Minibinder design against the phosphohistidine phosphatase SixA

The binder covered a loop-rich surface of SixA from unclassified Candidatus Omnitrophota, where a cluster of basic side chains lay between proline-containing loops and near an acidic patch. All structures and binding outcomes here were computed, not measured.

Target sequence: MKLYLMRHGDAVGPHEDPDRSLSAQGKLDVGKIAQFLKRARVQASEIFHSDKKRAKETAILVKSLINLPAKLTQRDCLGPDDPIDMIFNELTDRQEDLLIVGHLPFLPRLISKLVVGEEDKHVISLGTGTVVAMYRDASRHWQIVWVVSPELA

Starting binder, 83 residues: MSKDEIIIRRIEELIDKVKNGEEEQDKNDYEDLIEDALDYAKKNKGFSKEEVDLIEKYYKEVSKYPDKRLEILLKLLKIFKKK

Co-folded model of the target and the binder:
């Protein structure tokens, strides 16, 4: 099963926009990473995103820019400081390939739990717009396949 | 872990990063934390109106005044650890 974890693009600060929509730079960065995802032939049946506008906008842009025929699904359990347990348990038996758009520290904690079995092992650093590709094998071991930031895209 | 324990641990992690000069220049990290702290405090009867107003002030200030990040995080931690 293939899993893609993406941190939202750069957002406007709350003193300028209380909804923290994507900044102009955030939209450009998401555009760069979307071009890479298209070249890499990334596929998913569904895109989960948090209820934050910056995550929703990122998910919408990625789906549109790479013409991904995935269902967009908002999840209430994907906030920056939400417990990872619901998503971790759901991923154990999921068969359909998935893209999740989320936040720090949620995404690194999830990755740590999937790979090493503990959520607090600081194993990865994610800038805004960065995507981590992961694979669950037949033995239910999770591996990181690649990590790409917008600067490298 | 519970939501409040996750928030406290994250505040402590960011304090350590700022103190050690390891902070990322990515303002979204600090804004995300204080946004979640504010949302949690608004829904939790254990936080007074004055505490919620302070957390909202810190939320707006944390990216506007980068030099105040450590001060803001320490004050935020004090509010949460008293609960």
């Amino acid at each position: 099963m293939k899993l893609y974890l993406m941190r939202h693009g750069d957002a406007v600060g709350p003193h300028e926009d209380p909804d923290r929509s994507l900044s102009a730079q955030g939209k450009l960065d998401v555009g760069k990473i979307a071009q890479f995802l298209k070249r890499a032939r990334v596929q998913a049946s569904e895109i989960f995103h948090s209820d934050k506008k910056r995550a929703k906008e990122t998910a919408i842009l990625v789906k549109s820019l790479i013409n991904l025929p995935a269902k967009l699904t908002q999840r209430d359990c994907l906030g920056p400081d939400d417990p990872i347990d619901m998503i971790f348990n759901e991923l154990t038996d999921r068969q359909e390939d998935l893209l999740i758009v989320g936040h720090l520290p949620f995404l690194p904690r999830l990755i740590s739990k999937l790979v090493v079995g503990e959520e607090d092992k600081h194993v990865i650093s994610l800038g805004t717009g960065t995507v981590v590709a992961m694979y669950r094998d037949a033995s239910r071991h999770w591996q990181i396949v690649w990590v790409v930031s917008p600067e490298l895209a | 872990m519970s939501k409040d324990e996750i928030i406290i641990r994250r505040i402590e992690e960011l304090i350590d990063k700022v103190k050690n000069g390891e902070e990322e220049q990515d303002k979204n990290d600090y804004e995300d934390l204080i946004e979640d702290a504010l949302d949690y405090a608004k829904k939790n009867k254990g936080f007074s109106k004055e505490e919620v107003d302070l957390i909202e002030k810190y939320y707006k200030e944390v990216s506007k005044y980068p030099d105040k990040r450590l001060e803001i995080l320490l004050k935020l931690l004090k509010i949460f650890k008293k609960k």

The binder's helix 2 faced the target's Arg20, Lys52 and Arg54. Helix 1 lay near target Asp81 and Pro105, and helix 3 near Pro14 and His15. Each variant was built on the best design so far, called the template.

1. K3N/D26V/Y59F was likely a large setback. Binder Lys3 in helix 1 lost its salt bridge to target Asp82, and loop residue Asp26 lost its bridge to Arg7. Phe59 kept the tyrosine's contacts with target Pro14 and Arg20, so the missing charge pairs seemed the likelier cause.

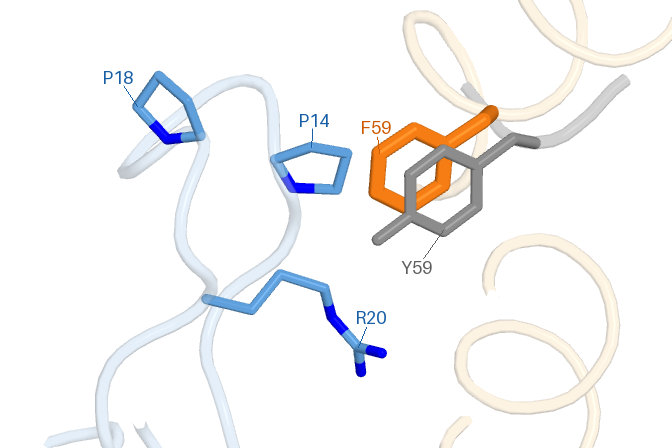
Y59F beside target Pro14, Pro18 and Arg20, with the old side chain gray, the new one orange and target residues blue. Only one of the repeated predictions is pictured each time, with dashes for its possible hydrogen bonds; the text counts only contacts that most of the models share.

2. The I6M/R9I variant's engagement with the target likely remained steady. In helix 1, Met6 only grazed target Asp81 and Pro83, against which isoleucine had rested. Ile9 removed a positive charge near target Arg109, which may have offset the looser fit.

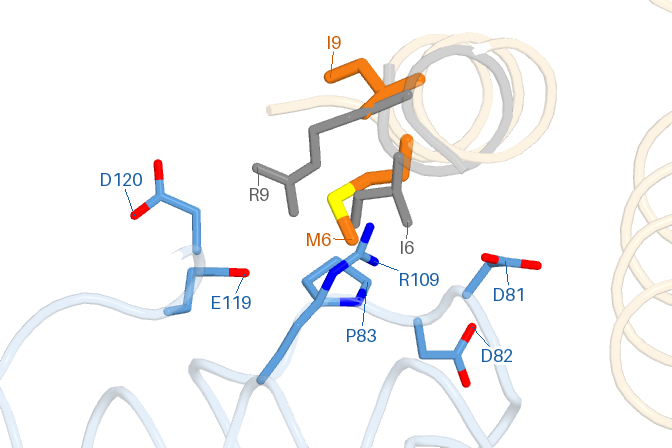
I6M/R9I near target Asp81, Asp82, Pro83 and Arg109.

3. The binder bearing R9F/K27A was predicted to perform like the template. Phe9 found no lasting partner, and Ala27 in helix 2 gave up the lysine's hydrogen bond to the backbone of target Ala11. That bond appeared dispensable.

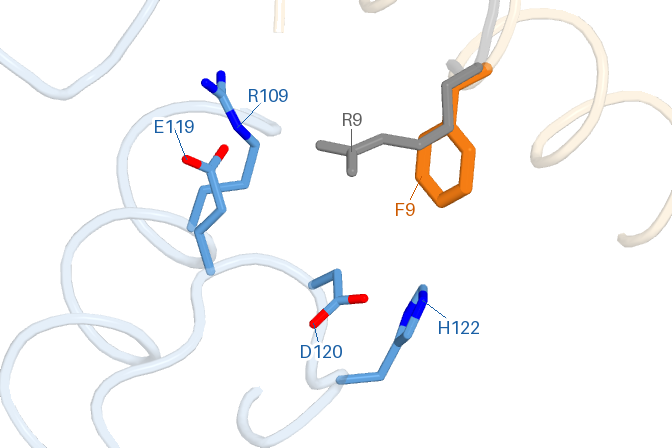
R9F near target Arg109, Glu119, Asp120 and His122.

4. R9N/E31W was probably indistinguishable from the template. Asn9 made no consistent contact. In helix 2, Trp31 traded the glutamate's salt bridge to target Arg20 for broader contact along Val12, Gly13 and Pro14, perhaps an even exchange.

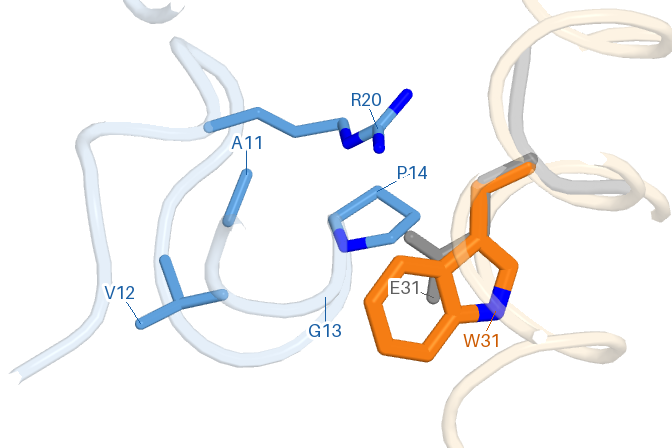
E31W beside target Val12, Gly13, Pro14 and Arg20.

5. Predicted engagement of the target by the D26E/L33V variant persisted unchanged. The longer Glu26 left target Arg7 and hydrogen-bonded to Thr128 instead, apparently an adequate substitute. Binder Leu33 had only brushed target Asp81, so valine had little to lose.

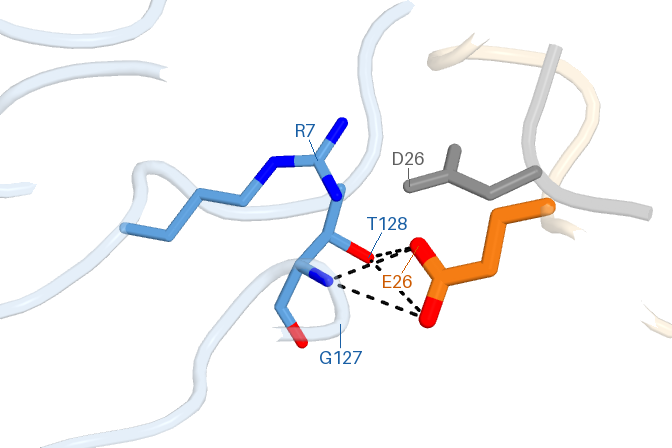
D26E with target Arg7, Gly127 and Thr128.

6. R9N/E31V/D39E was likely a wash. Asn9 again had no partner, and Glu39 in helix 2 preserved the aspartate's salt bridge to target Lys52. Val31 still leaned on target Pro14 and Arg20, suggesting that this position could do without a charge.

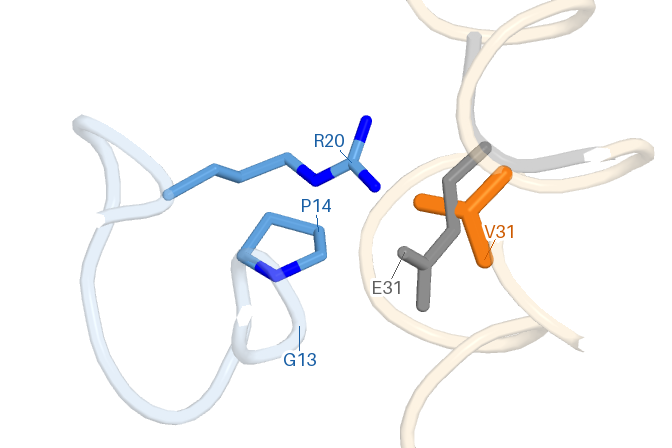
E31V beside target Gly13, Pro14 and Arg20.

7. The K3E/E31R variant's engagement with the target likely faded sharply. Both replacements turned a salt bridge into a meeting of like charges: Glu3 lost target Asp82 and sat near Asp81, while Arg31 lay against Arg20. Repulsion at either site could have explained the drop.

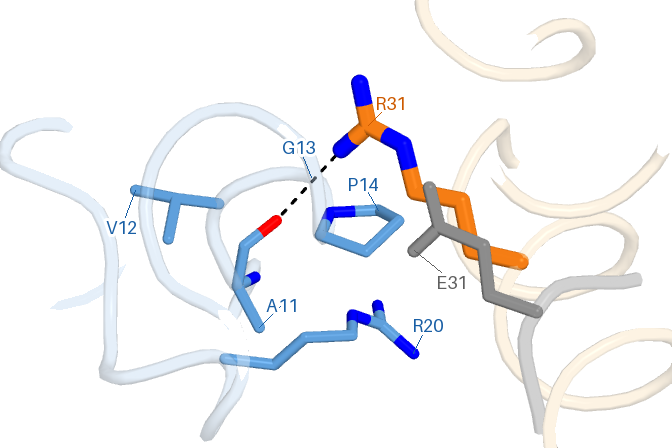
E31R beside target Ala11, Gly13 and Arg20.

8. The binder bearing I7V/E13N/E35D was predicted to underperform the template. In helix 1, Val7 drew back from target Asp81, and Asn13 lost faint contacts with Arg109 and His122. In helix 2, the shorter Asp35 kept salt bridges to target Lys52 and Arg54 but no longer reached Arg20. Reduced reach was a plausible cause.

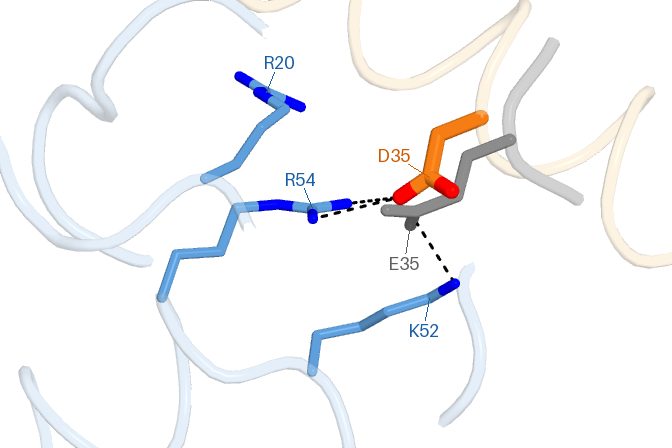
E35D facing target Arg20, Lys52 and Arg54.

9. D36T/K60Y was probably tighter than the template. Binder Asp36 in helix 2 had paired with target Lys52 but also sat close to the negative Asp81, whereas neutral Thr36 hydrogen-bonded to Asp81. In helix 3, Tyr60 settled against target Pro14 and His15, which lysine had hardly reached. Either relieved repulsion or aromatic packing could have helped, and both replacements were carried forward.

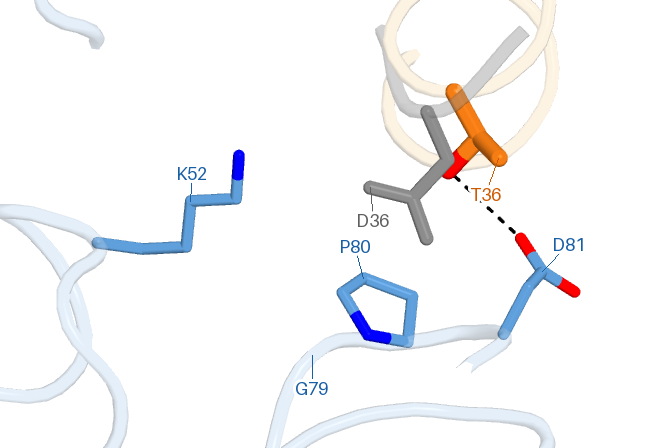
D36T with target Lys52, Pro80 and Asp81.

10. Predicted engagement of the target by the K3N/D32E variant waned greatly. In helix 2, Glu32 kept the aspartate's bridge to target Arg54 but left Arg20 and Pro80 for Arg7, His8 and His103. Binder Glu35 also lost Arg20. The longer acid may have upset this charge network, although losing Lys3, only faintly in contact in this template, could also have mattered.

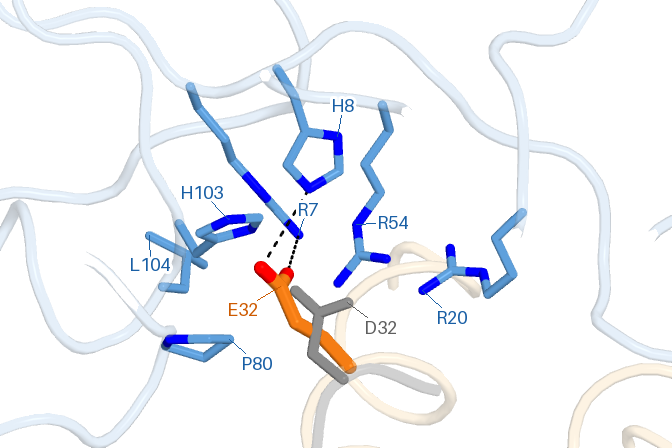
D32E among target Arg7, His8, Arg20, Arg54 and His103.

11. K27I/E35I was likely a severe setback. The variant could not be placed reliably on the target, so its contacts were unknown. Binder Lys27's hydrogen bond to target Ala11 had seemed expendable earlier. Suspicion therefore fell more on Ile35, which could not replace the glutamate's bridges to target Arg20, Lys52 and Arg54.

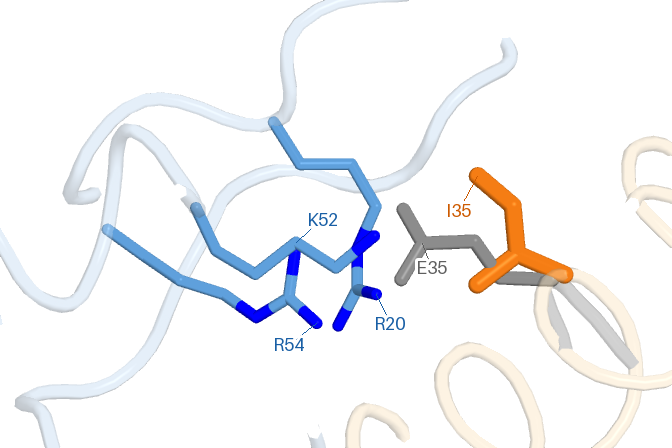
E35I laid onto the template's pose, with target Arg20, Lys52 and Arg54.

12. The E31P/Y59L variant's engagement with the target likely held steady. Pro31 lost the salt bridge but stayed against target Pro14 and Arg20, while Leu59 kept only Pro14. Binder Ser63 gained contacts with Pro14 and His15, possibly compensating.

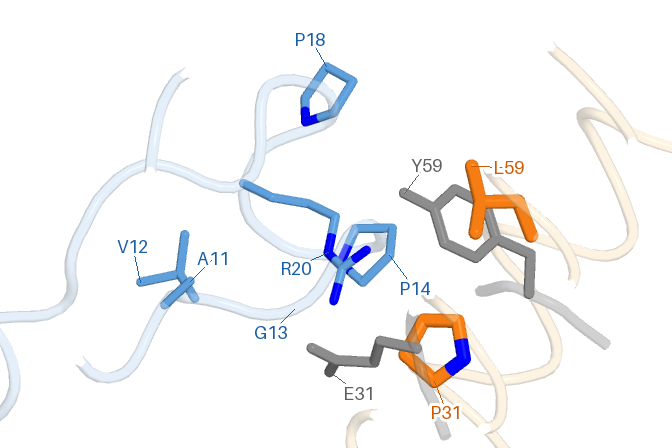
E31P/Y59L beside target Pro14, Pro18 and Arg20.

13. The binder bearing R10Q/S63A was predicted to outperform the template. Gln10 in helix 1 gave up the arginine's bridge to target Asp81 but stayed on Pro105, and binder Lys3 and Ile6 regained contact with Asp81. In helix 3, Ala63 rested on target Pro14, where serine had merely skimmed His15. Closer seating of either helix may have accounted for the gain, and both replacements entered the template.

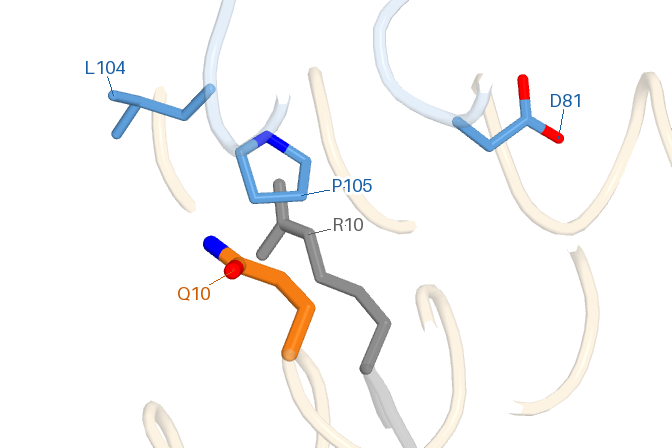
R10Q with target Asp81, Leu104 and Pro105.

14. E24Q/T36I/Y40F was probably looser than the template. Binder loop position 24 stayed clear of the target, and Phe40 in helix 2 lost a slight touch on target Asp81. Ile36 met Pro80 and Asp81 as threonine had, but binder Lys3 lost its bridge to Asp82. Removing hydroxyls beside an acidic patch may have hurt, though the contacts did not settle this.

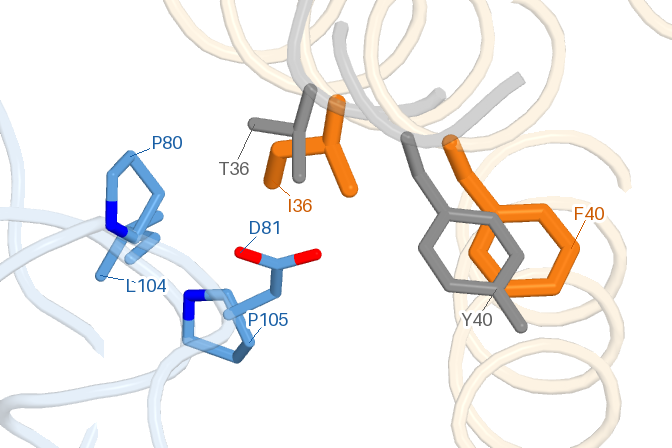
T36I/Y40F near target Pro80, Asp81 and Pro105.

15. Predicted engagement of the target by the E13K/E35Q variant stayed about level. Lys13 lost the glutamate's hydrogen bond to target His122. Gln35 exchanged salt bridges for hydrogen bonds to target Arg54 and the Pro18 backbone, suggesting that glutamate's length and polarity could suffice without its charge.

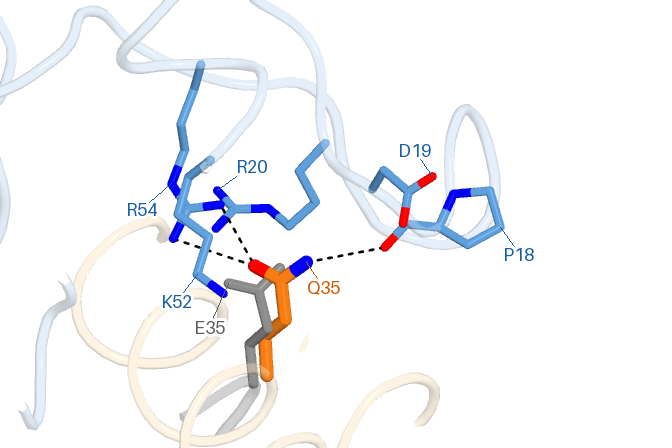
E35Q with target Pro18, Arg20, Lys52 and Arg54.

16. I6V/E13F/E24F was likely an improvement. Val6 kept the isoleucine's contacts with target Asp81, Pro105 and Arg109, and Phe24 made no lasting contact. Phe13 lay against target His122 without the glutamate's hydrogen bond. Aromatic contact with histidine may have helped, but the contacts offered no clear explanation. All three replacements were kept.

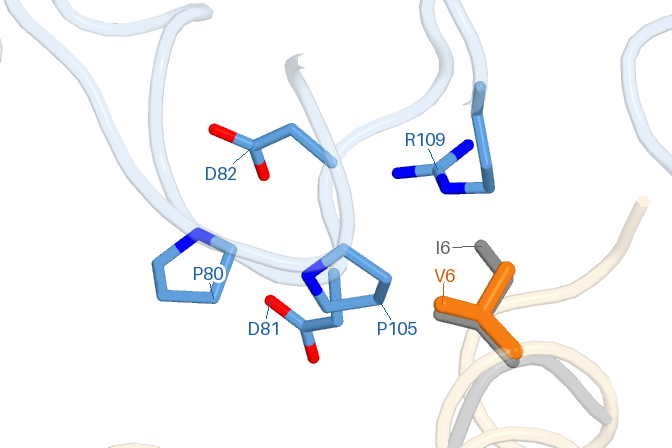
I6V with target Asp81, Pro105 and Arg109.

The best design overall was I6V/R10Q/E13F/E24F/D36T/K60Y/S63A. It ranked far above the start, and its interface was predicted with confidence.

Final sequence: MSKDEVIIRQIEFLIDKVKNGEEFQDKNDYEDLIETALDYAKKNKGFSKEEVDLIEKYYYEVAKYPDKRLEILLKLLKIFKKK

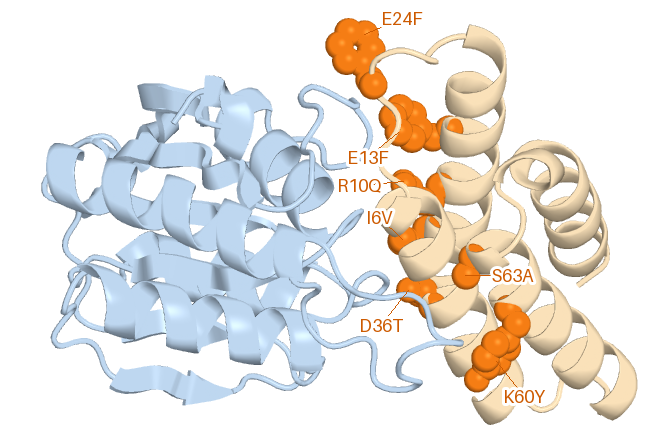
The final complex, with the target pale blue, the binder pale orange and side chains that differ from the start as orange spheres.

The predictions favored an acidic helix 2 against the target's basic cluster. Binder Asp32 paired with Arg7, Arg20 and Arg54, Glu35 with Arg20, Lys52 and Arg54, and Asp39 with Lys52, while Asn28 hydrogen-bonded to Asp10 and Arg20. Glutamine was tolerated at binder position 35 and glutamate at 39. Beside target Asp81 and Asp82, the models favored a small, neutral, polar residue at 36 and lysine at 3; every variant lacking that lysine fared far worse.

At the edges, the favored designs placed binder Tyr60 and Ala63 on target Pro14, Val6 and Gln10 on Pro105, and Phe13 on His122. Binder positions 9 and 31 accepted varied neutral side chains. The predictions argued against like charges at 3 or 31, a longer acid at 32, a shorter acid at 35, and isoleucine at 35 or 36. Because replacements always came in groups, each of these preferences remained an inference.